Minibinder substitutions against a Bacteroidota/Chlorobiota transcriptional regulator

A proline, set in a helix directly after an arginine, is the most distinctive residue of this site, where basic and hydrophobic side chains lie close together. The target is a transcriptional regulator from the Bacteroidota/Chlorobiota group, possibly a single domain of it.

Target sequence: MITRRDVFQAIADPTRREIIHLLSRRSHNLSGVVDQFRVSRPAIAKHLRILAECGLVEVREEGREKFFHARLEGLREVADWTEQYKAFWTRKLDALGEYLEQSASRSKKSKTVRSKTKKKKT

Starting 88-residue minibinder: SSIDEFKKAIKAAKKLIKEIKPEKMSAFDKAMMAEMLEAIEEEDSPEAIKEELLEWQEYAAEVMGDDKEFKKIVKKLEKKYKKLLKSQ

Computed backbone of the complex, before any changes:
Amino acid sequence: MITRRDVFQAIADPTRREIIHLLSRRSHNLSGVVDQFRVSRPAIAKHLRILAECGLVEVREEGREKFFHARLEGLREVADWTEQYKAFWTRKLDALGEYLEQSASRSKKSKTVRSKTKKKKT
Amino acid sequence: SSIDEFKKAIKAAKKLIKEIKPEKMSAFDKAMMAEMLEAIEEEDSPEAIKEELLEWQEYAAEVMGDDKEFKKIVKKLEKKYKKLLKSQ
């Protein structure tokens, strides 16, 4: 078996993303995870293994039971990847803000030509 | 009864898996295989057991491949399941 570190493939599945979210709030045994998703136990087991192979989930023995824990450190590669595109979204939001300000100024300028009535919203 | 004999075989398999050397089976795989066997142990329907046993066998093959001693565990469970089917 080849252990893969392709975290992007692991999180492409919506169910696996929801499993990570569930486990990030608290640990669960297998039955606890199965109950939350209304998915068969074998399907959940397969999802958990995929997440474990990329380091996003680990199992710990706690007494007689085995609990699955999220390892959010495994999302570092995803966070780093998205961060390199943060500037793009910041510029797009800034451009939208400037457009909205220009639209407000044009509207206010038109009204000022006729009167100096100010409109306030509270 | 045949279901009781099957469940005893499941319990035996869980114990044997726990004893497998760490270099052959990781703690995660041991835990997952044990949890899957516990789910099978909770089932009384041969139809539900069939589906879950097949999934366990598929997982076991990915983890242990051709390991001779582990195949004995798998074959014993198959034998007890077939005996369970005949009792229906």

All structures were computer models, and effects on binding were predicted from them, not measured. Each mutant was made from the baseline, meaning the best design so far, and compared with it. Substitutions always refer to the binder.

The first mutant, A31Q+E35N, changed helix 2 of a starting design that could not be placed reliably on the target. It ranked lower. Its own placement was also uncertain, so no contacts explained the result.

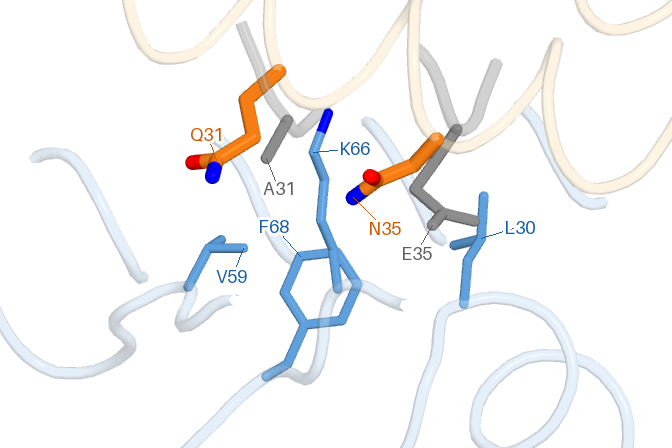
A31Q+E35N, with old side chains gray, new ones orange, and target L30, V59, K66 and F68 blue. Dashes in these pictures mark polar contacts in a single prediction; the text counts only contacts that most of the models share.

V63E+M64F altered the end of helix 3 and the following loop, also without known contacts. The modelled interface improved, and this became the baseline. The binder now had a defined position, with F64 against target R49 and E63 making no lasting contact. The ring may have helped by lying along the arginine, but neither substitution was tested alone.

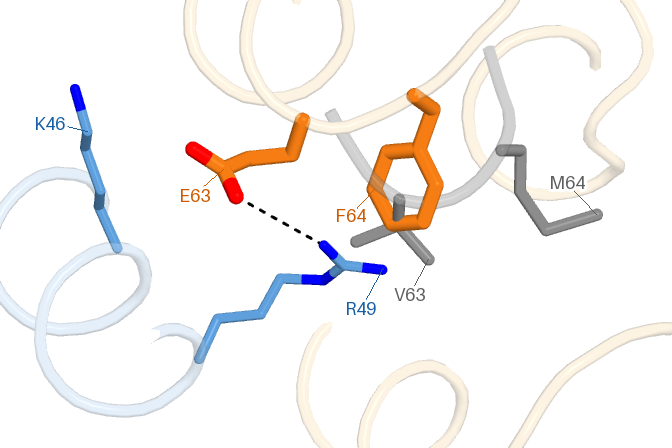
V63E+M64F near target K46 and R49, with the old binder laid onto the new pose.

D29N+E35G replaced two helix 2 acids: D29 formed a salt bridge with target R49, while E35 paired with target R41 and touched L30. The mutant scored far below the baseline and could not be placed reliably. Lost charge pairing and glycine's weak helix propensity were both plausible causes.

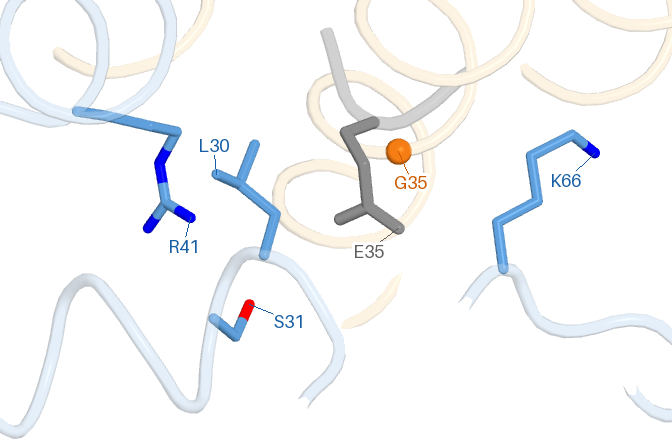
E35G with target L30, S31, R41 and K66.

E35R changed only the glutamate beside target L30 and R41. The calculation strongly disfavored it. No dependable binding mode remained, possibly because the new positive charge was repelled by target R41.

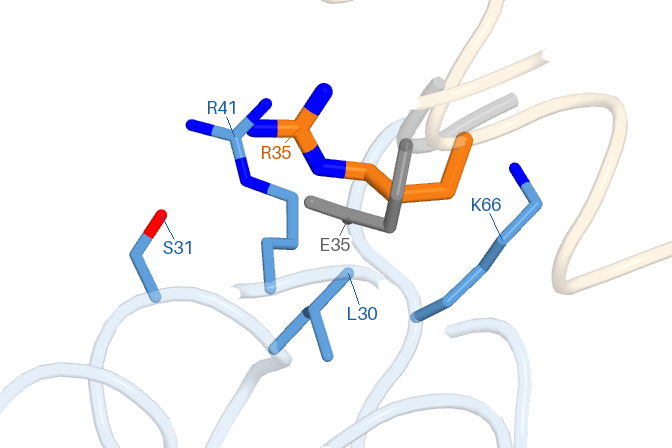
E35R with target L30, S31, R41 and K66.

E35L+W56I+Y59Q replaced that glutamate and two helix 3 aromatics. W56 had covered target R41, P42 and A45, and Y59 had met target A45 and K46. The modelled interface deteriorated sharply. The binder's position became uncertain, and the three effects could not be separated.

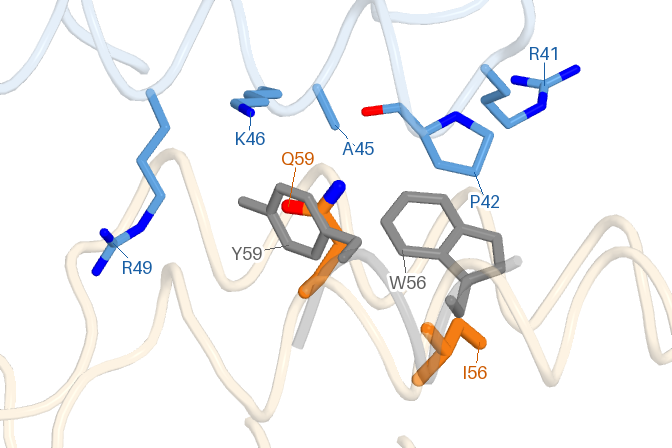
W56I+Y59Q, laid onto the earlier pose, with target R41, P42, A45 and K46.

F28L shrank a helix 2 residue nestled among target L48, R49, A52, V59 and F68. It was expected to reduce affinity greatly. The complex lost its defined arrangement, suggesting that leucine, though hydrophobic, could not fill this patch as the broad ring did.

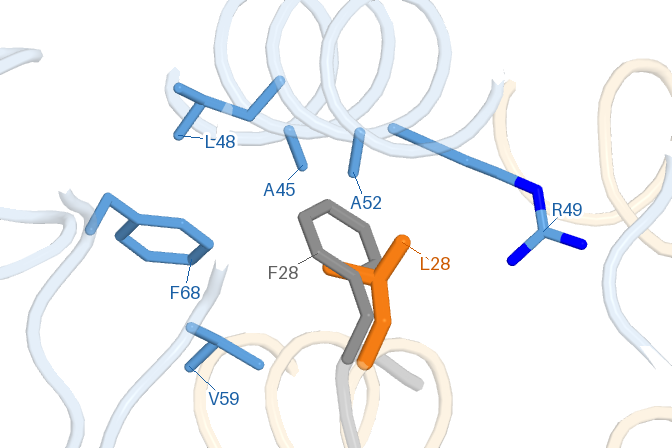
F28L with target L48, R49, A52, V59 and F68.

M36F+E58Q changed residues in helices 2 and 3 that had no consistent target contact. The mutant ranked higher and was carried forward. F36 lay against target R41, P42 and A45, and Q58 reached target P42, so added packing probably helped. Binder E38 gained a salt bridge with target K66, while binder E35 and W56 lost contact with target R41.

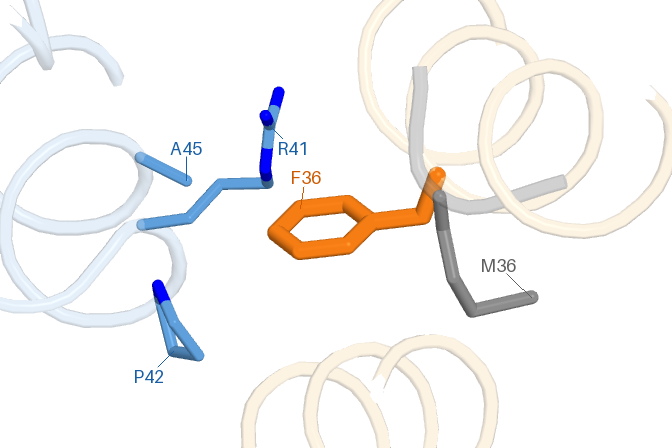
M36F with target R41, P42 and A45.

L16D+M32L+E35M came next. L16 in helix 1 had no regular partner, M32 touched target L30, A45, L48 and F68, and E35 touched target K66. The calculation favored the combination, and all three were kept. M35 spread across target N29, L30, K66, F67 and F68, L32 retained target L30 and A45, and D16 stayed off the interface. Methionine's flexible, nonpolar reach was a likely contributor, though it was not isolated.

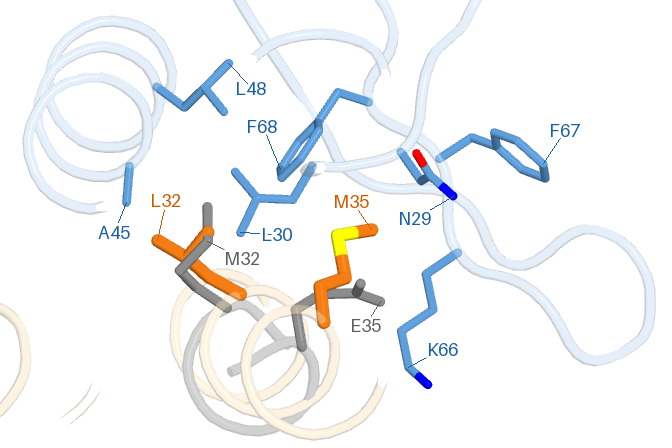
M32L+E35M with target N29, L30, A45, K66 and F68.

E38D+E63R+F64P replaced the acids paired with target K66 and R49, respectively, and a ring that now only grazed R49. This mutant ranked far lower. D38 and P64 made no persistent contact, and R63 merely brushed target R49. Losing both salt bridges probably outweighed a new one between binder E52 and target R41.

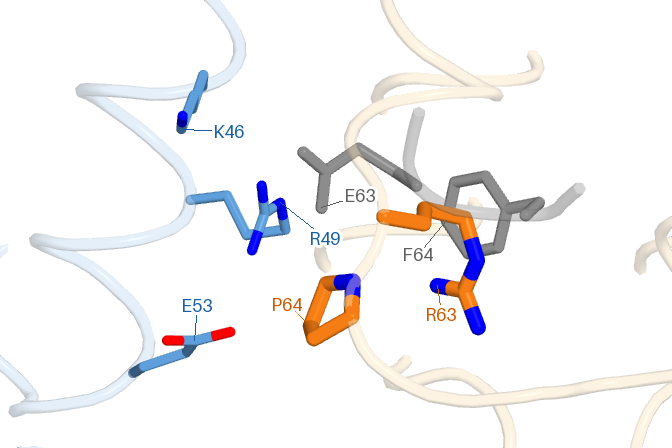
E63R+F64P with target K46, R49 and E53.

E43K+Y59V changed a loop residue outside the interface and the tyrosine resting on target P42, A45 and K46. It scored far below the baseline. With no reliable placement to inspect, the charge reversal and the smaller side chain both remained possible causes.

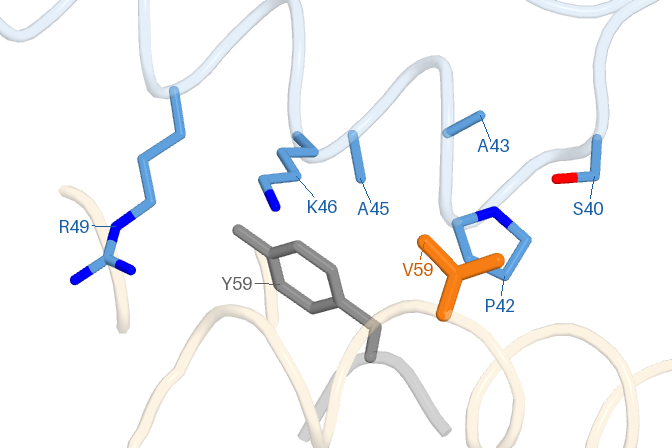
Y59V, laid onto the earlier pose, with target P42, A45 and K46.

E52D+E55D shortened two helix 3 acids. E52 had skimmed target R41, while E55 paired with it and touched target P42. The pair was expected to enhance affinity and joined the baseline. D52 remained marginal, but D55 kept both interactions and also packed against the arginine, perhaps reflecting a closer fit.

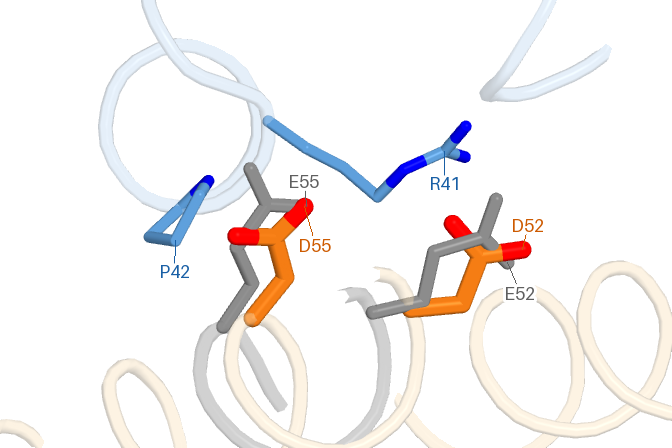
E52D+E55D with target R41 and P42.

F28Q+Q58Y replaced the ring in the patch around target L48 and F68, along with the glutamine on target P42. The modelled interface deteriorated severely, leaving no trustworthy arrangement. A polar amide would plausibly suit that patch poorly, although the tyrosine may also have contributed.

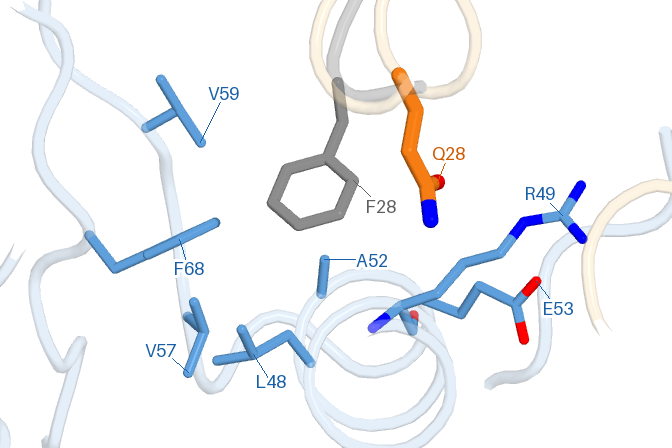
F28Q, laid onto the earlier pose, with target L48, R49, A52, V59 and F68.

F70L altered a helix 4 residue with no sustained target contact. It scored above the baseline and was retained. L70 also stayed off the target, but binder F28 now reached target V57 and E58, and binder E63 met target K46. Repacking within the binder may have adjusted the interface indirectly.

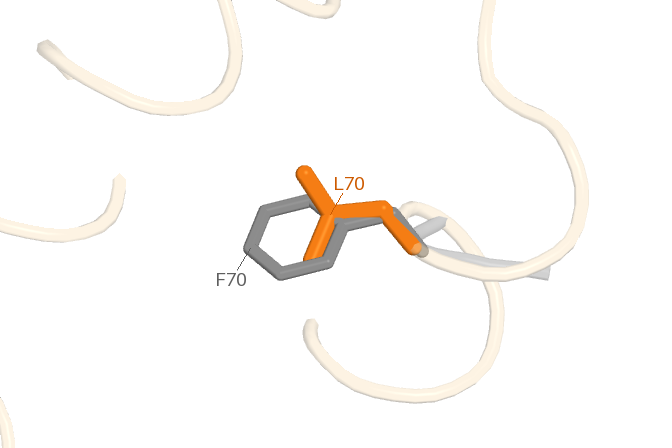
F70L, with no target residue close enough to be drawn.

F36Y added a hydroxyl to the ring lying against target L30, R41 and A45. It was strongly disfavored by the calculation. Y36 no longer reached target A45, and binder D55 and Q58 lost packing on target R41 and P42, respectively. The hydroxyl probably fitted poorly in this snug space.

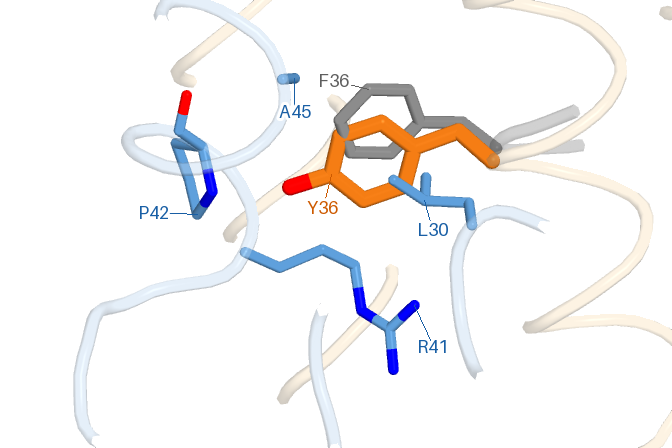
F36Y with target L30, R41, P42 and A45.

A31I+L32I+D55E involved both contacting helices. A31 had touched target V59 and K66, L32 had met target L30, A45 and F68, and D55 had rested on target R41 and P42. The mutant ranked much lower. I31 gained no partners, I32 kept only target F68, and E55 formed a salt bridge with target R41. Branching near the backbone may have spoiled helix 2 packing, but no substitution was isolated.

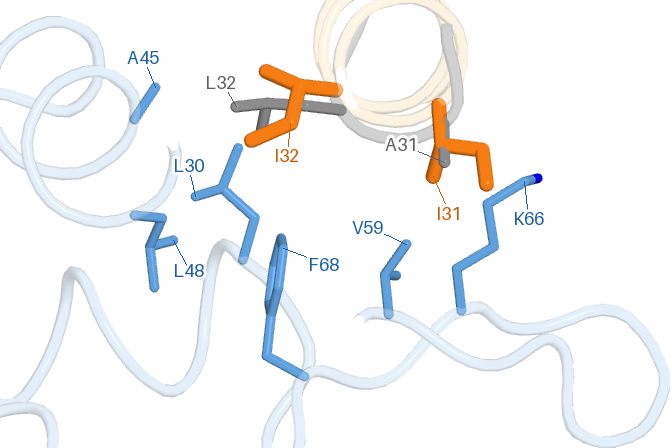
A31I+L32I with target L30, A45, V59, K66 and F68.

Y59V, now alone, removed the ring on target P42, A45 and K46. The modelled interface improved, and the valine was kept. It still touched target P42 and A45, while binder L32 and E63 packed against target R49 and binder D52 paired with target R41. The smaller residue may have let its neighbours settle closer. The earlier E43K+Y59V result could therefore have reflected either E43K or the different baseline.

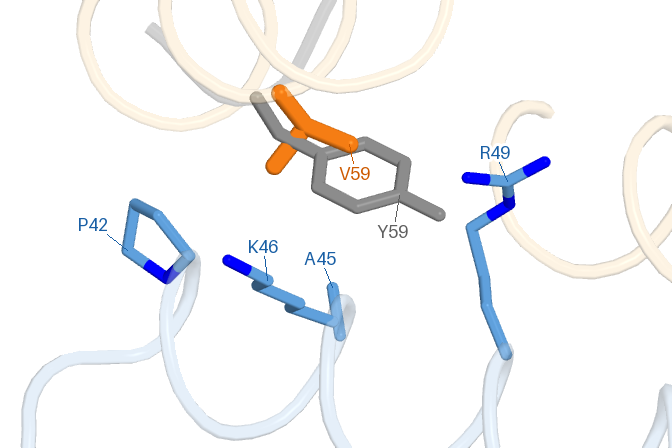
Y59V with target P42, A45, K46 and R49.

D52K+F64M replaced an acid paired with target R41 and the ring on target R49. It scored about level with the baseline and was not adopted. K52 lay against target R41 despite their like charges, and M64 only grazed target R49. A new backbone hydrogen bond from binder E63 to target R49 may have compensated, but the contacts did not clearly explain the tolerance.

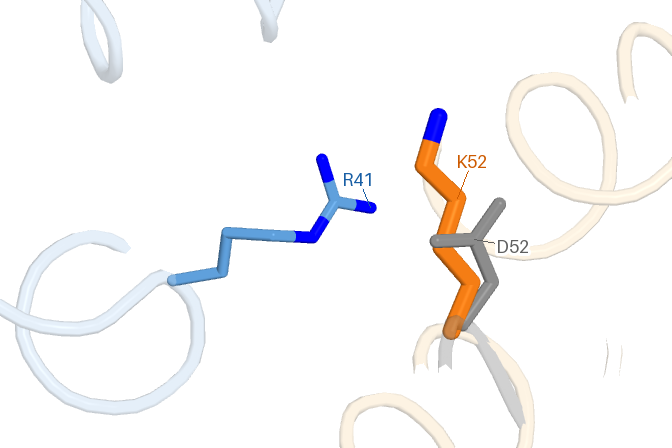
D52K with target R41.

F28M+F36E replaced both helix 2 rings, one in the patch around target L48, V59 and F68, the other on target L30, R41 and A45. A large reduction in affinity was predicted. The binder had no dependable position, probably because too much nonpolar packing was lost.

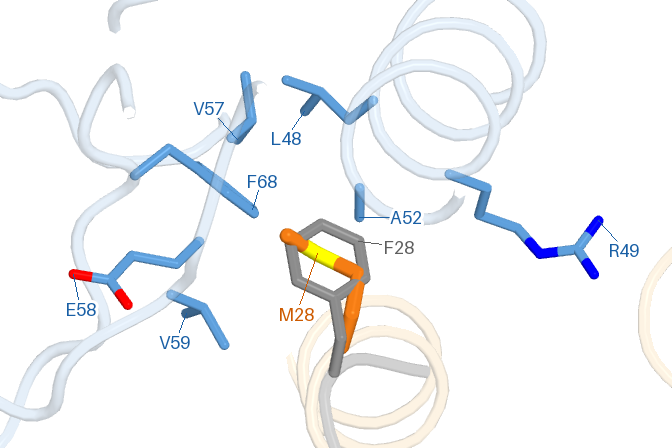
F28M with target L48, R49, A52, V57, V59 and F68.

The best design overall was the baseline established by Y59V alone. It ranked far above the start, had a confidently predicted interface, and carried L16D+M32L+E35M+M36F+E52D+E55D+E58Q+Y59V+V63E+M64F+F70L.

Final sequence: SSIDEFKKAIKAAKKDIKEIKPEKMSAFDKALMAMFLEAIEEEDSPEAIKEDLLDWQQVAAEEFGDDKELKKIVKKLEKKYKKLLKSQ

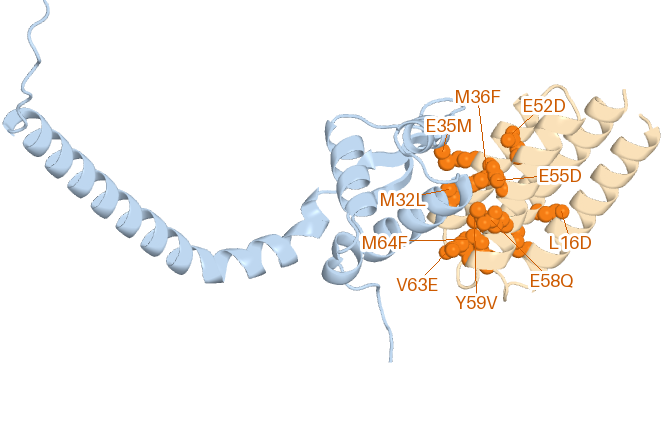
The final complex, with the target pale blue, the binder pale orange, and side chains that differ from the start as orange spheres.

For this target, the predictions favored a hydrophobic face on binder helix 2, bordered by acids. The clearest preferences were phenylalanine at binder position 28, in the patch around target L48, V59 and F68, and at 36, against target L30, R41 and A45. Binder A31, L32 and M35 completed that face, while Q58 and a compact V59 on helix 3 covered target P42. The favored acids were D29 and E63 for target R49, E38 for target K66, and D55 for target R41, although their evidence came from combined substitutions. Binder D52 and F64 appeared more replaceable.

The calculation disfavored leucine at binder position 28, tyrosine at 36 and arginine at 35, each on its own. Combinations that removed the F28 ring, put isoleucines at 31 and 32, or broke the salt bridges to target K66 and R49 also ranked far lower.